# Mutations in a minibinder against an archaeal Holliday junction resolvase

The target was a Holliday junction resolvase, or possibly one domain of it, from a Candidatus Pacearchaeota archaeon.

Target sequence: MIIHLGHLPDRDLSPNKRLHHMKLYKAKDAAKELAIAKIREQGRPKQPLDWAHIAITWVAKDKRRRDIDNLMASMKPYLDALVAEGVIADDSADHVTYSLRYERGTQEDTIIEINEEGRG

Starting binder sequence: SSSLFEFLLNAARRGGDSALAALALLLYRMRRSADSGEDPVTVNISGAVFQAFDRAREEADDEEDEE

Co-folded model of the target and the binder:
């Protein structure tokens, strides 16, 4: 399963924005809802995955320097959608592994690929 | 020195977690590779390391508010 958010994580999710709690809550909720919509477009697996490898690729379109830790920190609402929509059964530490990539491209994106392969 | 590297290094020192220090170095290399047009660097981490990162990031934000 491959999900394309169509942009980098919402800047309001970045820790450096220092949003009031209500604005941050709304941004998190909107981010989760976007990911849910993208999951539904792809079609969910018949059963939630018991274990998953989650490959995240951030694609930047501009020359701006970015702090990758802020991109990582902004991913939580998007990843929560995977559990909420039944893509994975549980995202606790023992059920998931991650690979992270950051690259430049012609179109901004956040790509989330969910695989069963790589389970050791 | 990069603020990303210093942030993760300080978080690792507070938590005593060498995995976060290694993550800081790998994320730094990932950004450098992208800036120079080299092949993308893939950073592989466990769910436990990802969770530890989230906790460390949250603690750092609280300290910034105190300043």
């Amino acid at each position: 399963m491959i999900i394309h958010l169509g942009h980098l994580p919402d800047r309001d999710l970045s820790p450096n924005k220092r949003l009031h709690h209500m604005k941050l809550y709304k941004a998190k909720d909107a981010a989760k809802e976007l990911a849910i919509a993208k999951i539904r477009e792809q079609g969910r697996p018949k059963q939630p995955l018991d274990w998953a490898h989650i490959a995240i690729t951030w694609v930047a379109k501009d020359k701006r320097r970015r702090d990758i830790d802020n991109l990582m920190a902004s991913m939580k609402p998007y990843l929560d959608a995977l559990v909420a929509e039944g893509v994975i059964a549980d995202d606790s530490a023992d059920h998931v592994t991650y690979s992270l990539r950051y690259e430049r491209g012609t179109q901004e994106d956040t790509i989330i690929e969910i695989n069963e392969e790589g389970r050791g | 020195s990069s603020s990303l590297f210093e942030f993760l290094l300080n978080a690792a020192r507070r938590g005593g977690d060498s995995a976060l220090a290694a993550l800081a170095l790998l994320l730094y290399r990932m950004r450098r590779s992208a800036d120079s047009g080299e092949d993308p660097v893939t950073v592989n981490i466990s769910g436990a390391v990802f969770q530890a990162f989230d906790r460390a990031r949250e603690e750092a934000d609280d300290e910034e508010d105190e300043e």

All structures and binding effects were predicted by a model, and experiments might show otherwise.

## D54M+R57V

In the binder's third helix, Asp54 had no steady target contact, while Arg57 packed on target Pro15 and hydrogen-bonded to Asn16 and Asn70. Predicted binding was stronger with the two mutations, and this mutant became the running best. Met54 and Val57 both packed on target Ala73, suggesting that nonpolar cover there outweighed the lost hydrogen bonds.

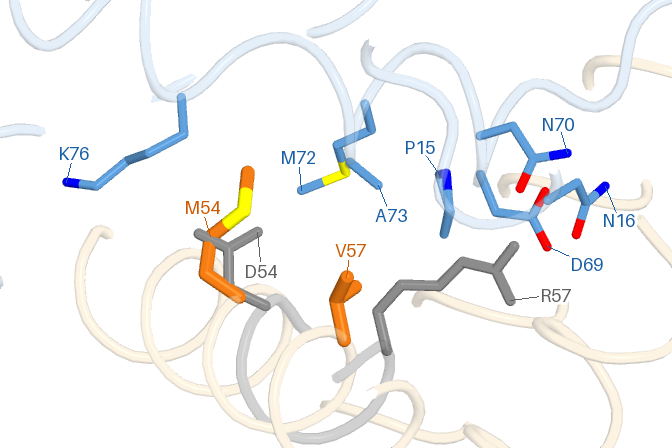
R57V and D54M near target Pro15, Asn16, Asn70 and Ala73, with old side chains gray, new ones orange and target residues blue. Throughout, dashed lines are the polar contacts of just the one model drawn; the discussion ignores those that don't recur across predictions.

## M30F+P40F

Met30, in the binder's second helix, lay against target Ile68, Leu100, Arg101 and Tyr102; Pro40, in the following loop, touched Arg101 and Glu103. The predicted effect was negative, and the pair was dropped. Phe30 reached only target Ile68 and Phe40 only Arg101. Rigid rings may have fitted this surface less well than the residues they replaced.

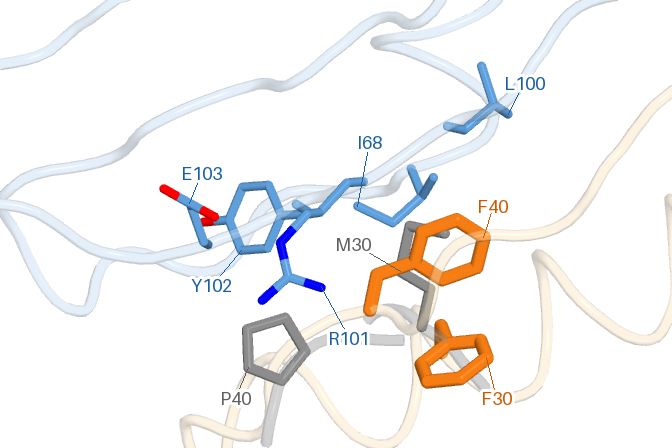
M30F and P40F beside target Ile68 and Leu100 through Glu103.

## L27I+R31K+A34L+E64L

Along the binder's second helix, Leu27 touched target Ile68, Asp69 and Met72, Arg31 paired with Asp67, and Ala34 met Tyr102 and Arg104. Binder Glu64 formed a salt bridge with target Arg18. This combination was expected to hurt and was not kept. Lys31 retained its salt bridge, but Ile27 touched only target Asp69, Leu34 lost the backbone hydrogen bond to Arg104, and Leu64 lost the Arg18 pairing. Any of these losses could have contributed.

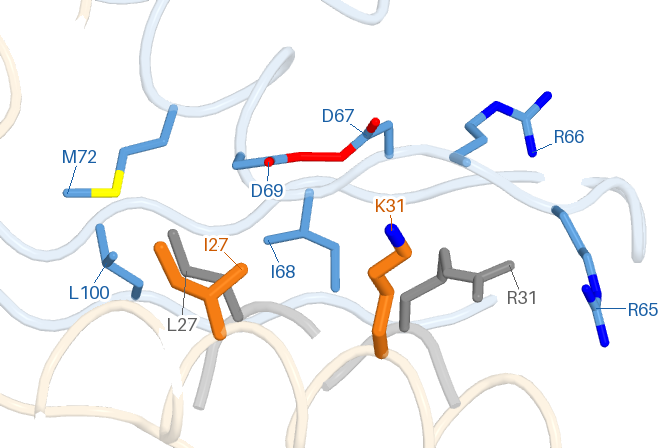
R31K and L27I beside target Arg65 through Asp69 and Met72.

## N44T+D61E

Asn44, on the binder's strand, grazed target Tyr98 and Ser99, and Asp61, in the third helix, grazed target Pro15. The mutant became the running best, with stronger predicted binding. Thr44 and Glu61 made only marginal contacts, the latter with target Lys28, so contacts did not explain the gain. Threonine's preference for strands and glutamate's for helices may have mattered.

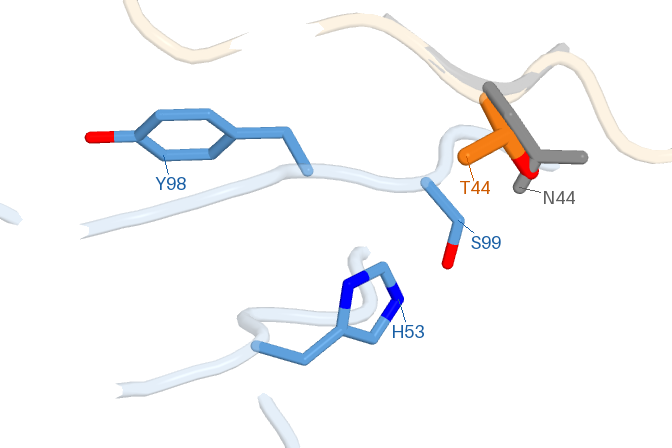
N44T near target His53, Tyr98 and Ser99.

## D35N+Q51N

Binder Asp35, in the second helix, formed a salt bridge with target Arg65, and Gln51, in the third, hydrogen-bonded to the backbone of target Asp91. Predicted binding weakened, so neither mutation was retained. Asn51 kept the hydrogen bond, whereas Asn35 only packed on target Arg65. Removing a negative charge beside this arginine-rich loop was a plausible cost.

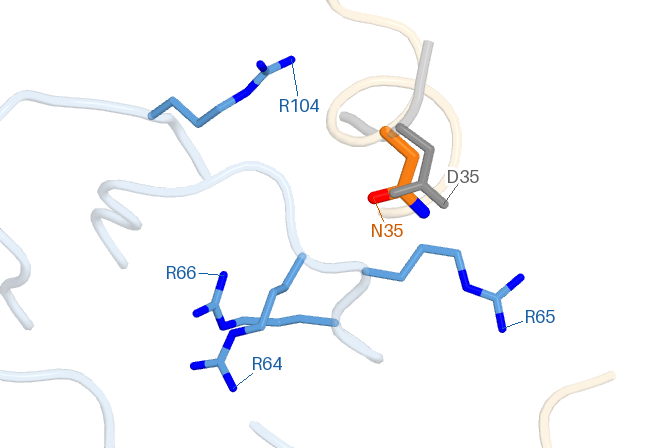
D35N among target Arg64, Arg65, Arg66 and Arg104.

## P40S+A60Y

Binder Pro40 rested on target Arg101 and Glu103, while Ala60, in the third helix, lacked a steady partner. The predicted effect was about neutral, and the running best stood. Ser40 hydrogen-bonded to target Arg101, and Tyr60 reached Pro15, Asn16 and Arg18. The added contacts brought no evident net benefit.

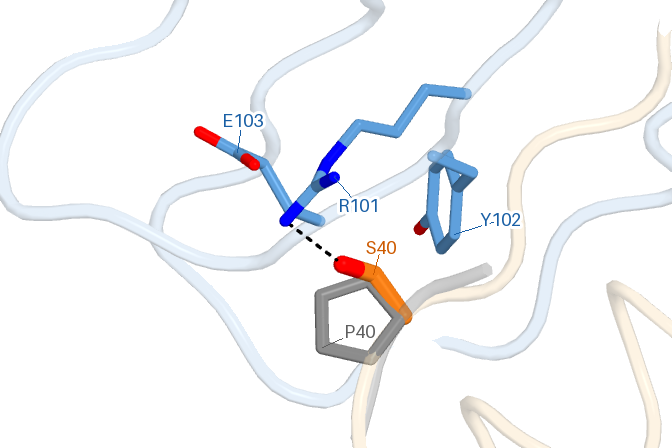
P40S beside target Arg101, Tyr102 and Glu103.

## L8Y+A34I+F53D+E61N

Binder Phe53, in the third helix, covered target Asp69, Met72 and Ala73, and Ala34 met Tyr102 and Arg104. Binder Leu8 and Glu61 only brushed target Asp69 and Lys28, respectively. Predicted binding was far weaker, and the mutant was discarded. Asp53 put a negative charge near target Asp69 in place of a hydrophobic ring, a likely penalty, though not an isolated one. Tyr8 had no steady contact, Ile34 lost the hydrogen bond to target Arg104, and Asn61 reached Pro15.

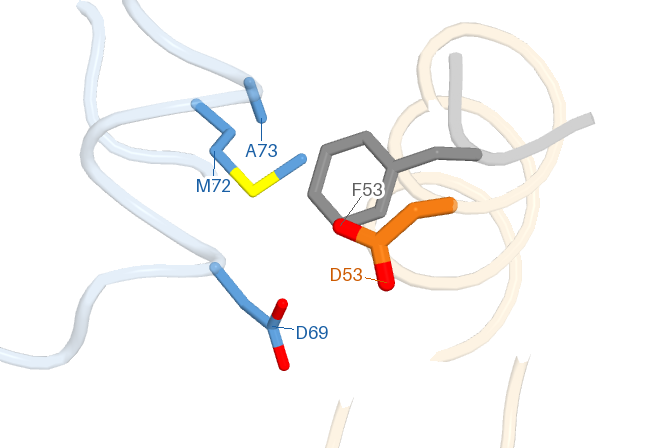
F53D facing target Asp69, Met72 and Ala73.

## A34I+Q51N

Binder Ala34 packed on target Tyr102 and made a backbone hydrogen bond to Arg104; binder Gln51 bonded to the Asp91 backbone. These mutations were expected to hurt and were set aside. Both new residues kept those contacts, but binder Met30 lost target Tyr102, and binder Ile45 lost its packing on Tyr98. A bulkier residue at position 34 may have disturbed the surrounding fit.

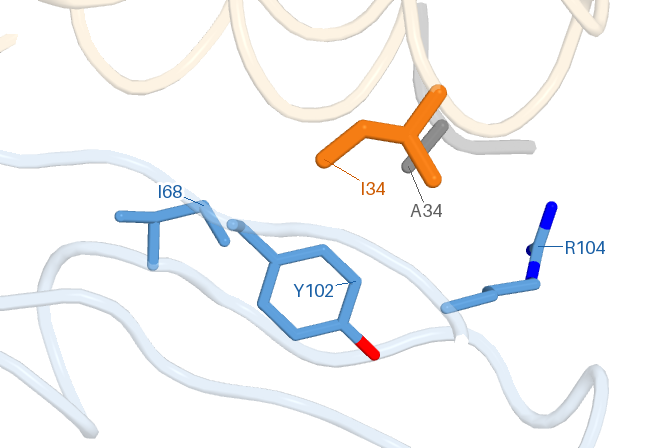
A34I near target Ile68, Tyr102 and Arg104.

## A34I+P40S

Binder Ala34 and Pro40 together contacted the target stretch from Arg101 to Arg104. Replacing both had a strongly negative predicted effect, and the running best was unchanged. Ile34 additionally touched target Ile68 and Ser40 bonded to Arg101, while binder Leu27 lost Ile68. Because P40S had been tolerated alongside A60Y, crowding by the branched isoleucine was the likelier cause.

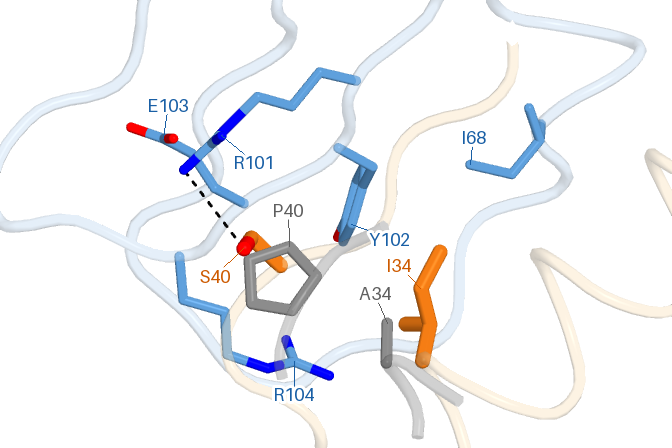
P40S and A34I beside target Ile68 and Arg101 through Arg104.

## L23I+I45Q+A48L+E64N

Binder Leu23, in the second helix, packed on target Met72, and Ile45, on the strand, met Tyr98 through both backbone hydrogen bonding and packing. Binder Ala48 grazed target Ala93, and Glu64 had no steady contact. Predicted binding was much weaker, and the set was rejected. The mutant could not be placed reliably on the target, so its contacts were unknown. A polar glutamine at hydrophobic position 45 was one possible cause.

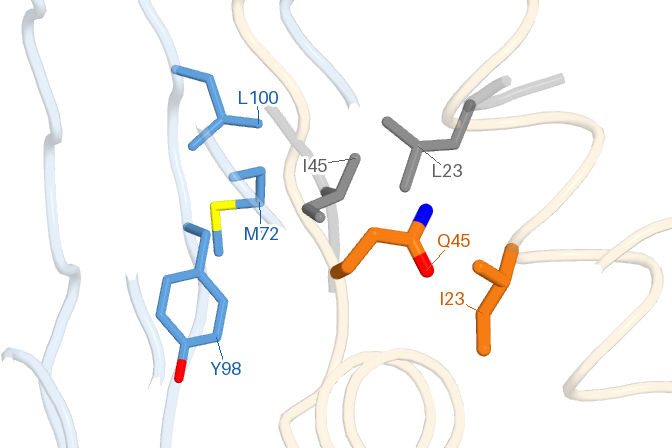
I45Q and L23I with target Met72, Tyr98 and Leu100.

## P40S+E64L

Binder Pro40 touched target Arg101 and Glu103, and Glu64, late in the third helix, had no lasting partner. Predicted binding was essentially unchanged, and the pair was not adopted. Ser40 again hydrogen-bonded to target Arg101, and Leu64 packed on Arg18. Both positions appeared to tolerate these changes.

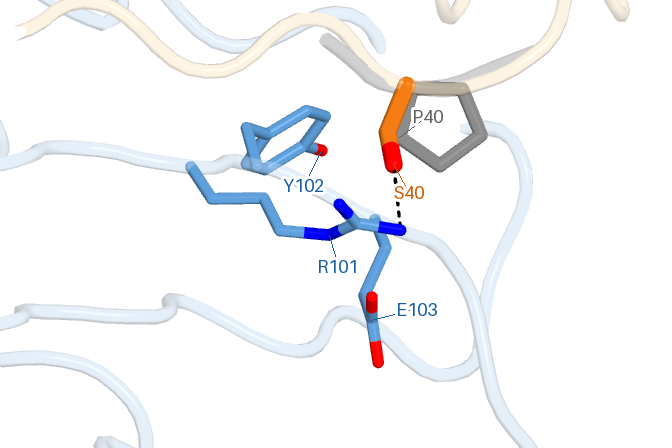
P40S next to target Arg101 through Glu103.

## E38A+D39P+I45M+E64L

Binder loop residues Glu38 and Asp39 made no steady target contact, nor did Glu64; Ile45 packed and paired with target Tyr98. The combination was expected to help and became the running best. Met45 kept the backbone pairing and packed on target Met72 and Leu100, while Leu64 touched Arg18. Methionine's flexible reach into this hydrophobic patch may have contributed. Ala38 and Pro39 made no steady contact but could have shaped the loop.

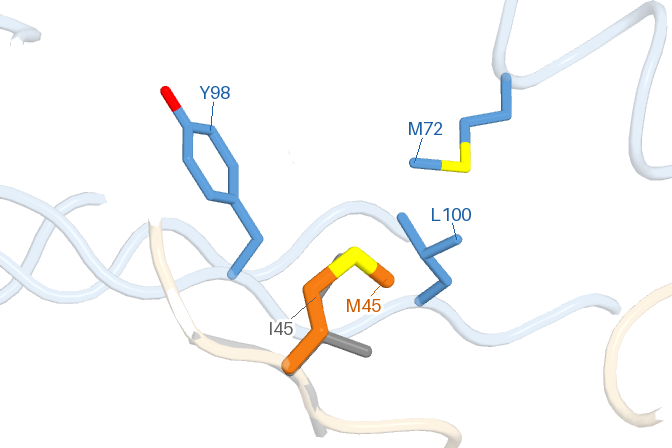
I45M among target Met72, Tyr98 and Leu100.

## R31Q+L64D

Binder Arg31 formed a salt bridge with target Asp67, although it also lay near the like-charged Arg65. Binder Leu64 rested on target Arg18. The predicted effect was negative, and the mutations were dropped. Gln31 bonded to the backbone of target Arg66 and Ile68, and Asp64 paired with Arg18. These gains apparently did not offset losing the Asp67 salt bridge and the packing of binder Leu23 and Leu27 on target Met72 and Ile68.

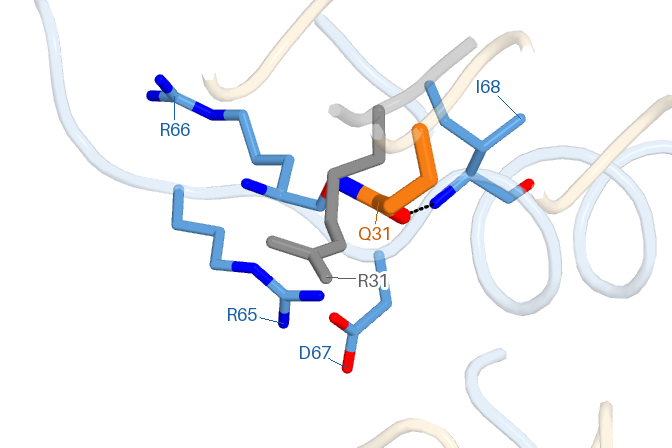
R31Q beside target Arg65 through Ile68.

## A34I+M45E

Binder Ala34 met target Tyr102 and Arg104, and Met45 lay against Met72 and Leu100. Predicted binding fell sharply, leaving the running best in place. Ile34 touched target Ile68 and Tyr102 but lost the Arg104 hydrogen bond, and Glu45 kept only the backbone pairing with Tyr98. A charge in the hydrophobic patch probably compounded the crowding at position 34.

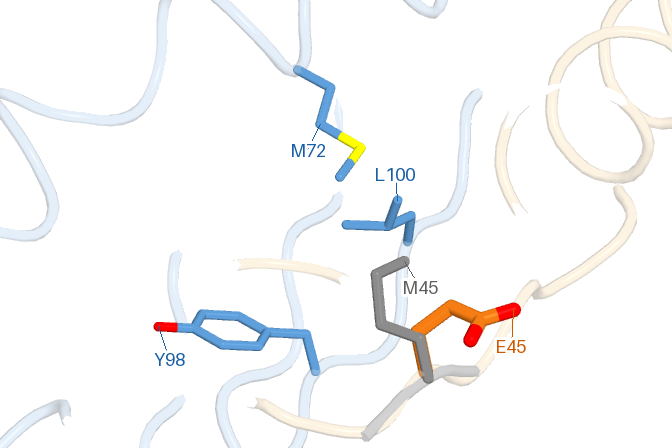
M45E near target Met72, Tyr98 and Leu100.

## R31H+D35M

Binder Arg31 and Asp35 formed salt bridges with target Asp67 and Arg65, respectively. Changing both was expected to hurt, and the mutant was not kept. His31 hydrogen-bonded to target Arg65 and the Arg66 backbone, while Met35 packed on Arg65. Both salt bridges were gone, again suggesting that this target loop favored complementary charges.

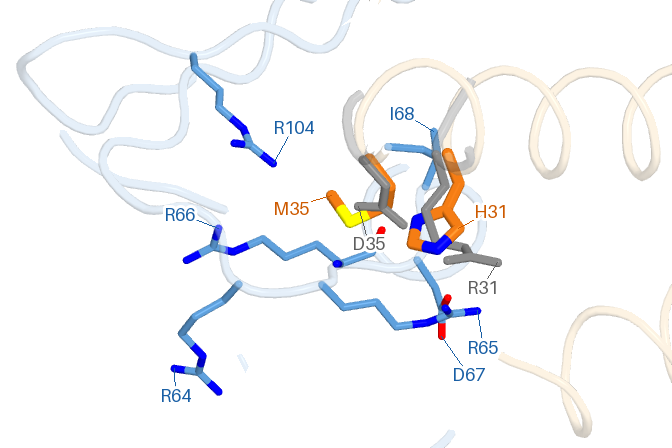
R31H and D35M near target Arg64 through Ile68 and Arg104.

## V43G+M45E+E61D+L64V

The backbones of binder Val43 and Met45 paired with target Leu100 and Tyr98. Binder Glu61 now formed a salt bridge with target Lys28, and Leu64 touched Arg18. The predicted effect was strongly negative, and the mutant was discarded. No dependable bound arrangement emerged. Glycine, a poor strand former, and a charge at position 45 may together have undermined the strand pairing.

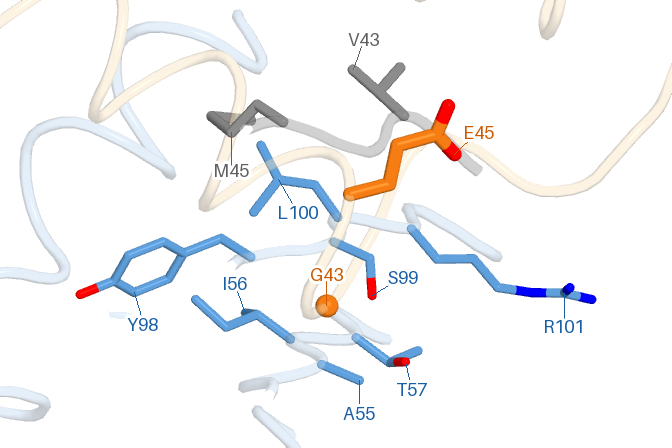
M45E and V43G, overlaid on the earlier design's pose, near target Ala55 through Thr57 and Tyr98 through Arg101.

## R31K+A60Y

Binder Arg31 paired with target Asp67 close to Arg65, while Ala60 had no steady contact. With stronger predicted binding, this mutant became the running best. Lys31 kept the salt bridge without the close approach to target Arg65, Tyr60 packed on Pro15, and binder Glu67 gained a salt bridge with Arg18. Reduced repulsion and added packing were both plausible, although neither mutation had been part of an improvement in its earlier combination.

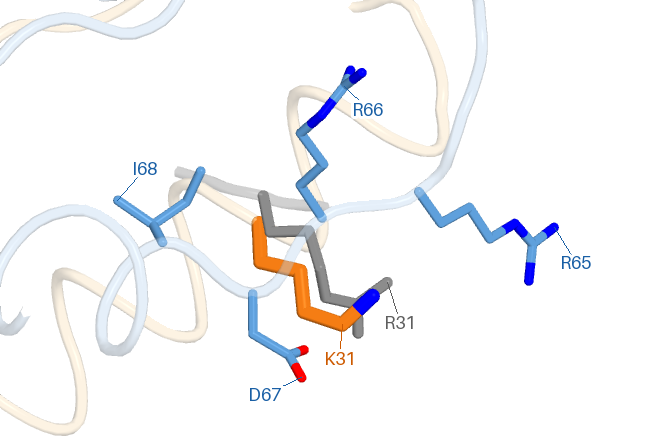
R31K alongside target Arg65, Arg66, Asp67 and Ile68.

## P40S+Q51N

Binder Pro40 packed on target Arg101 and Glu103, and Gln51 bonded to the Asp91 backbone. The predicted effect was negligible, so the running best was retained. Ser40 and Asn51 preserved these contacts, and Ser40 added a hydrogen bond to target Arg101. This tolerance suggested that D35N and A34I had driven the earlier losses involving Q51N.

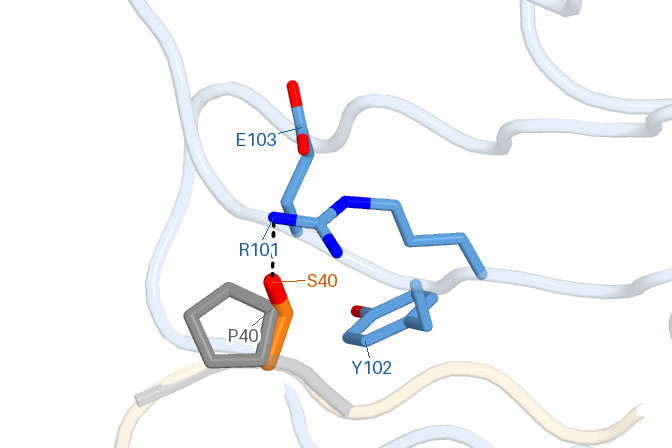
P40S with target Arg101, Tyr102 and Glu103.

## L4K+A48L

Leu4, in the binder's first helix, packed on target Asp69, and Ala48, early in the third, skimmed target Ala93. Predicted binding was far weaker, and the pair was rejected. Lys4 touched target Pro15 instead, Leu48 packed on Ala93, and binder Ser2 lost its contacts with Asp67 and Asp69. A displaced first helix or crowding at position 48 could have been responsible.

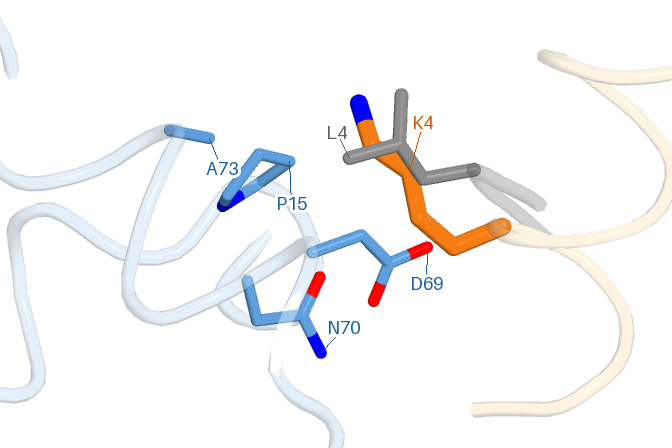
L4K near target Pro15, Asp69, Asn70 and Ala73.

## Final design and target preferences

The best design overall carried R31K+E38A+D39P+N44T+I45M+D54M+R57V+A60Y+D61E+E64L. Its predicted binding was far stronger than that of the starting binder, and its interface was modelled with confidence.

Final binder sequence: SSSLFEFLLNAARRGGDSALAALALLLYRMKRSADSGAPPVTVTMSGAVFQAFMRAVEEYEDELDEE

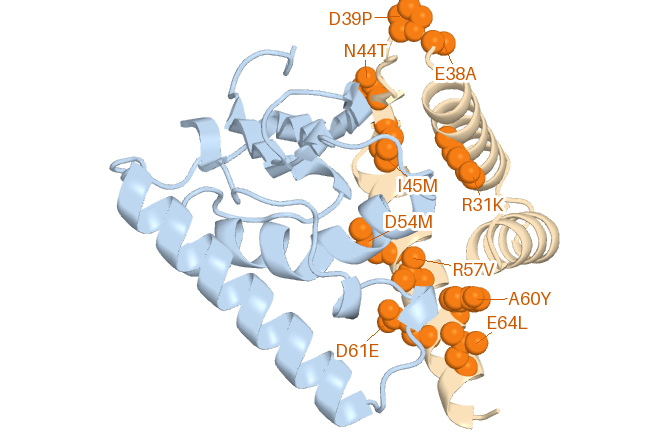
The final complex, with the target pale blue, the binder pale orange and side chains that differ from the start as orange spheres.

The predictions favored backbone pairing of binder residues 43, 45 and 47 with target Leu100, Tyr98 and Val96, next to a hydrophobic core. Binder Leu23, Leu27, Met45, Phe50, Phe53, Met54 and Val57 covered target Met72, Ala73 and their neighbors, while Met30 bridged Ile68, Leu100 and Tyr102. Binder Ser2, Leu4 and Phe5 engaged target Asp69.

At the edges, the predictions favored a positive residue at binder position 31 for target Asp67, an acid at 35 near Arg65, glutamate at 61 near Lys28, and small alanine at 34 against Tyr102. Serine at 40 and asparagine at 51 were tolerated. Mutants with bulk at 34 or 48, phenylalanines at 30 and 40, polar or charged residues at 4, 45 or 53, or glycine at 43 were all disfavored, although each of these changes was tested only alongside others.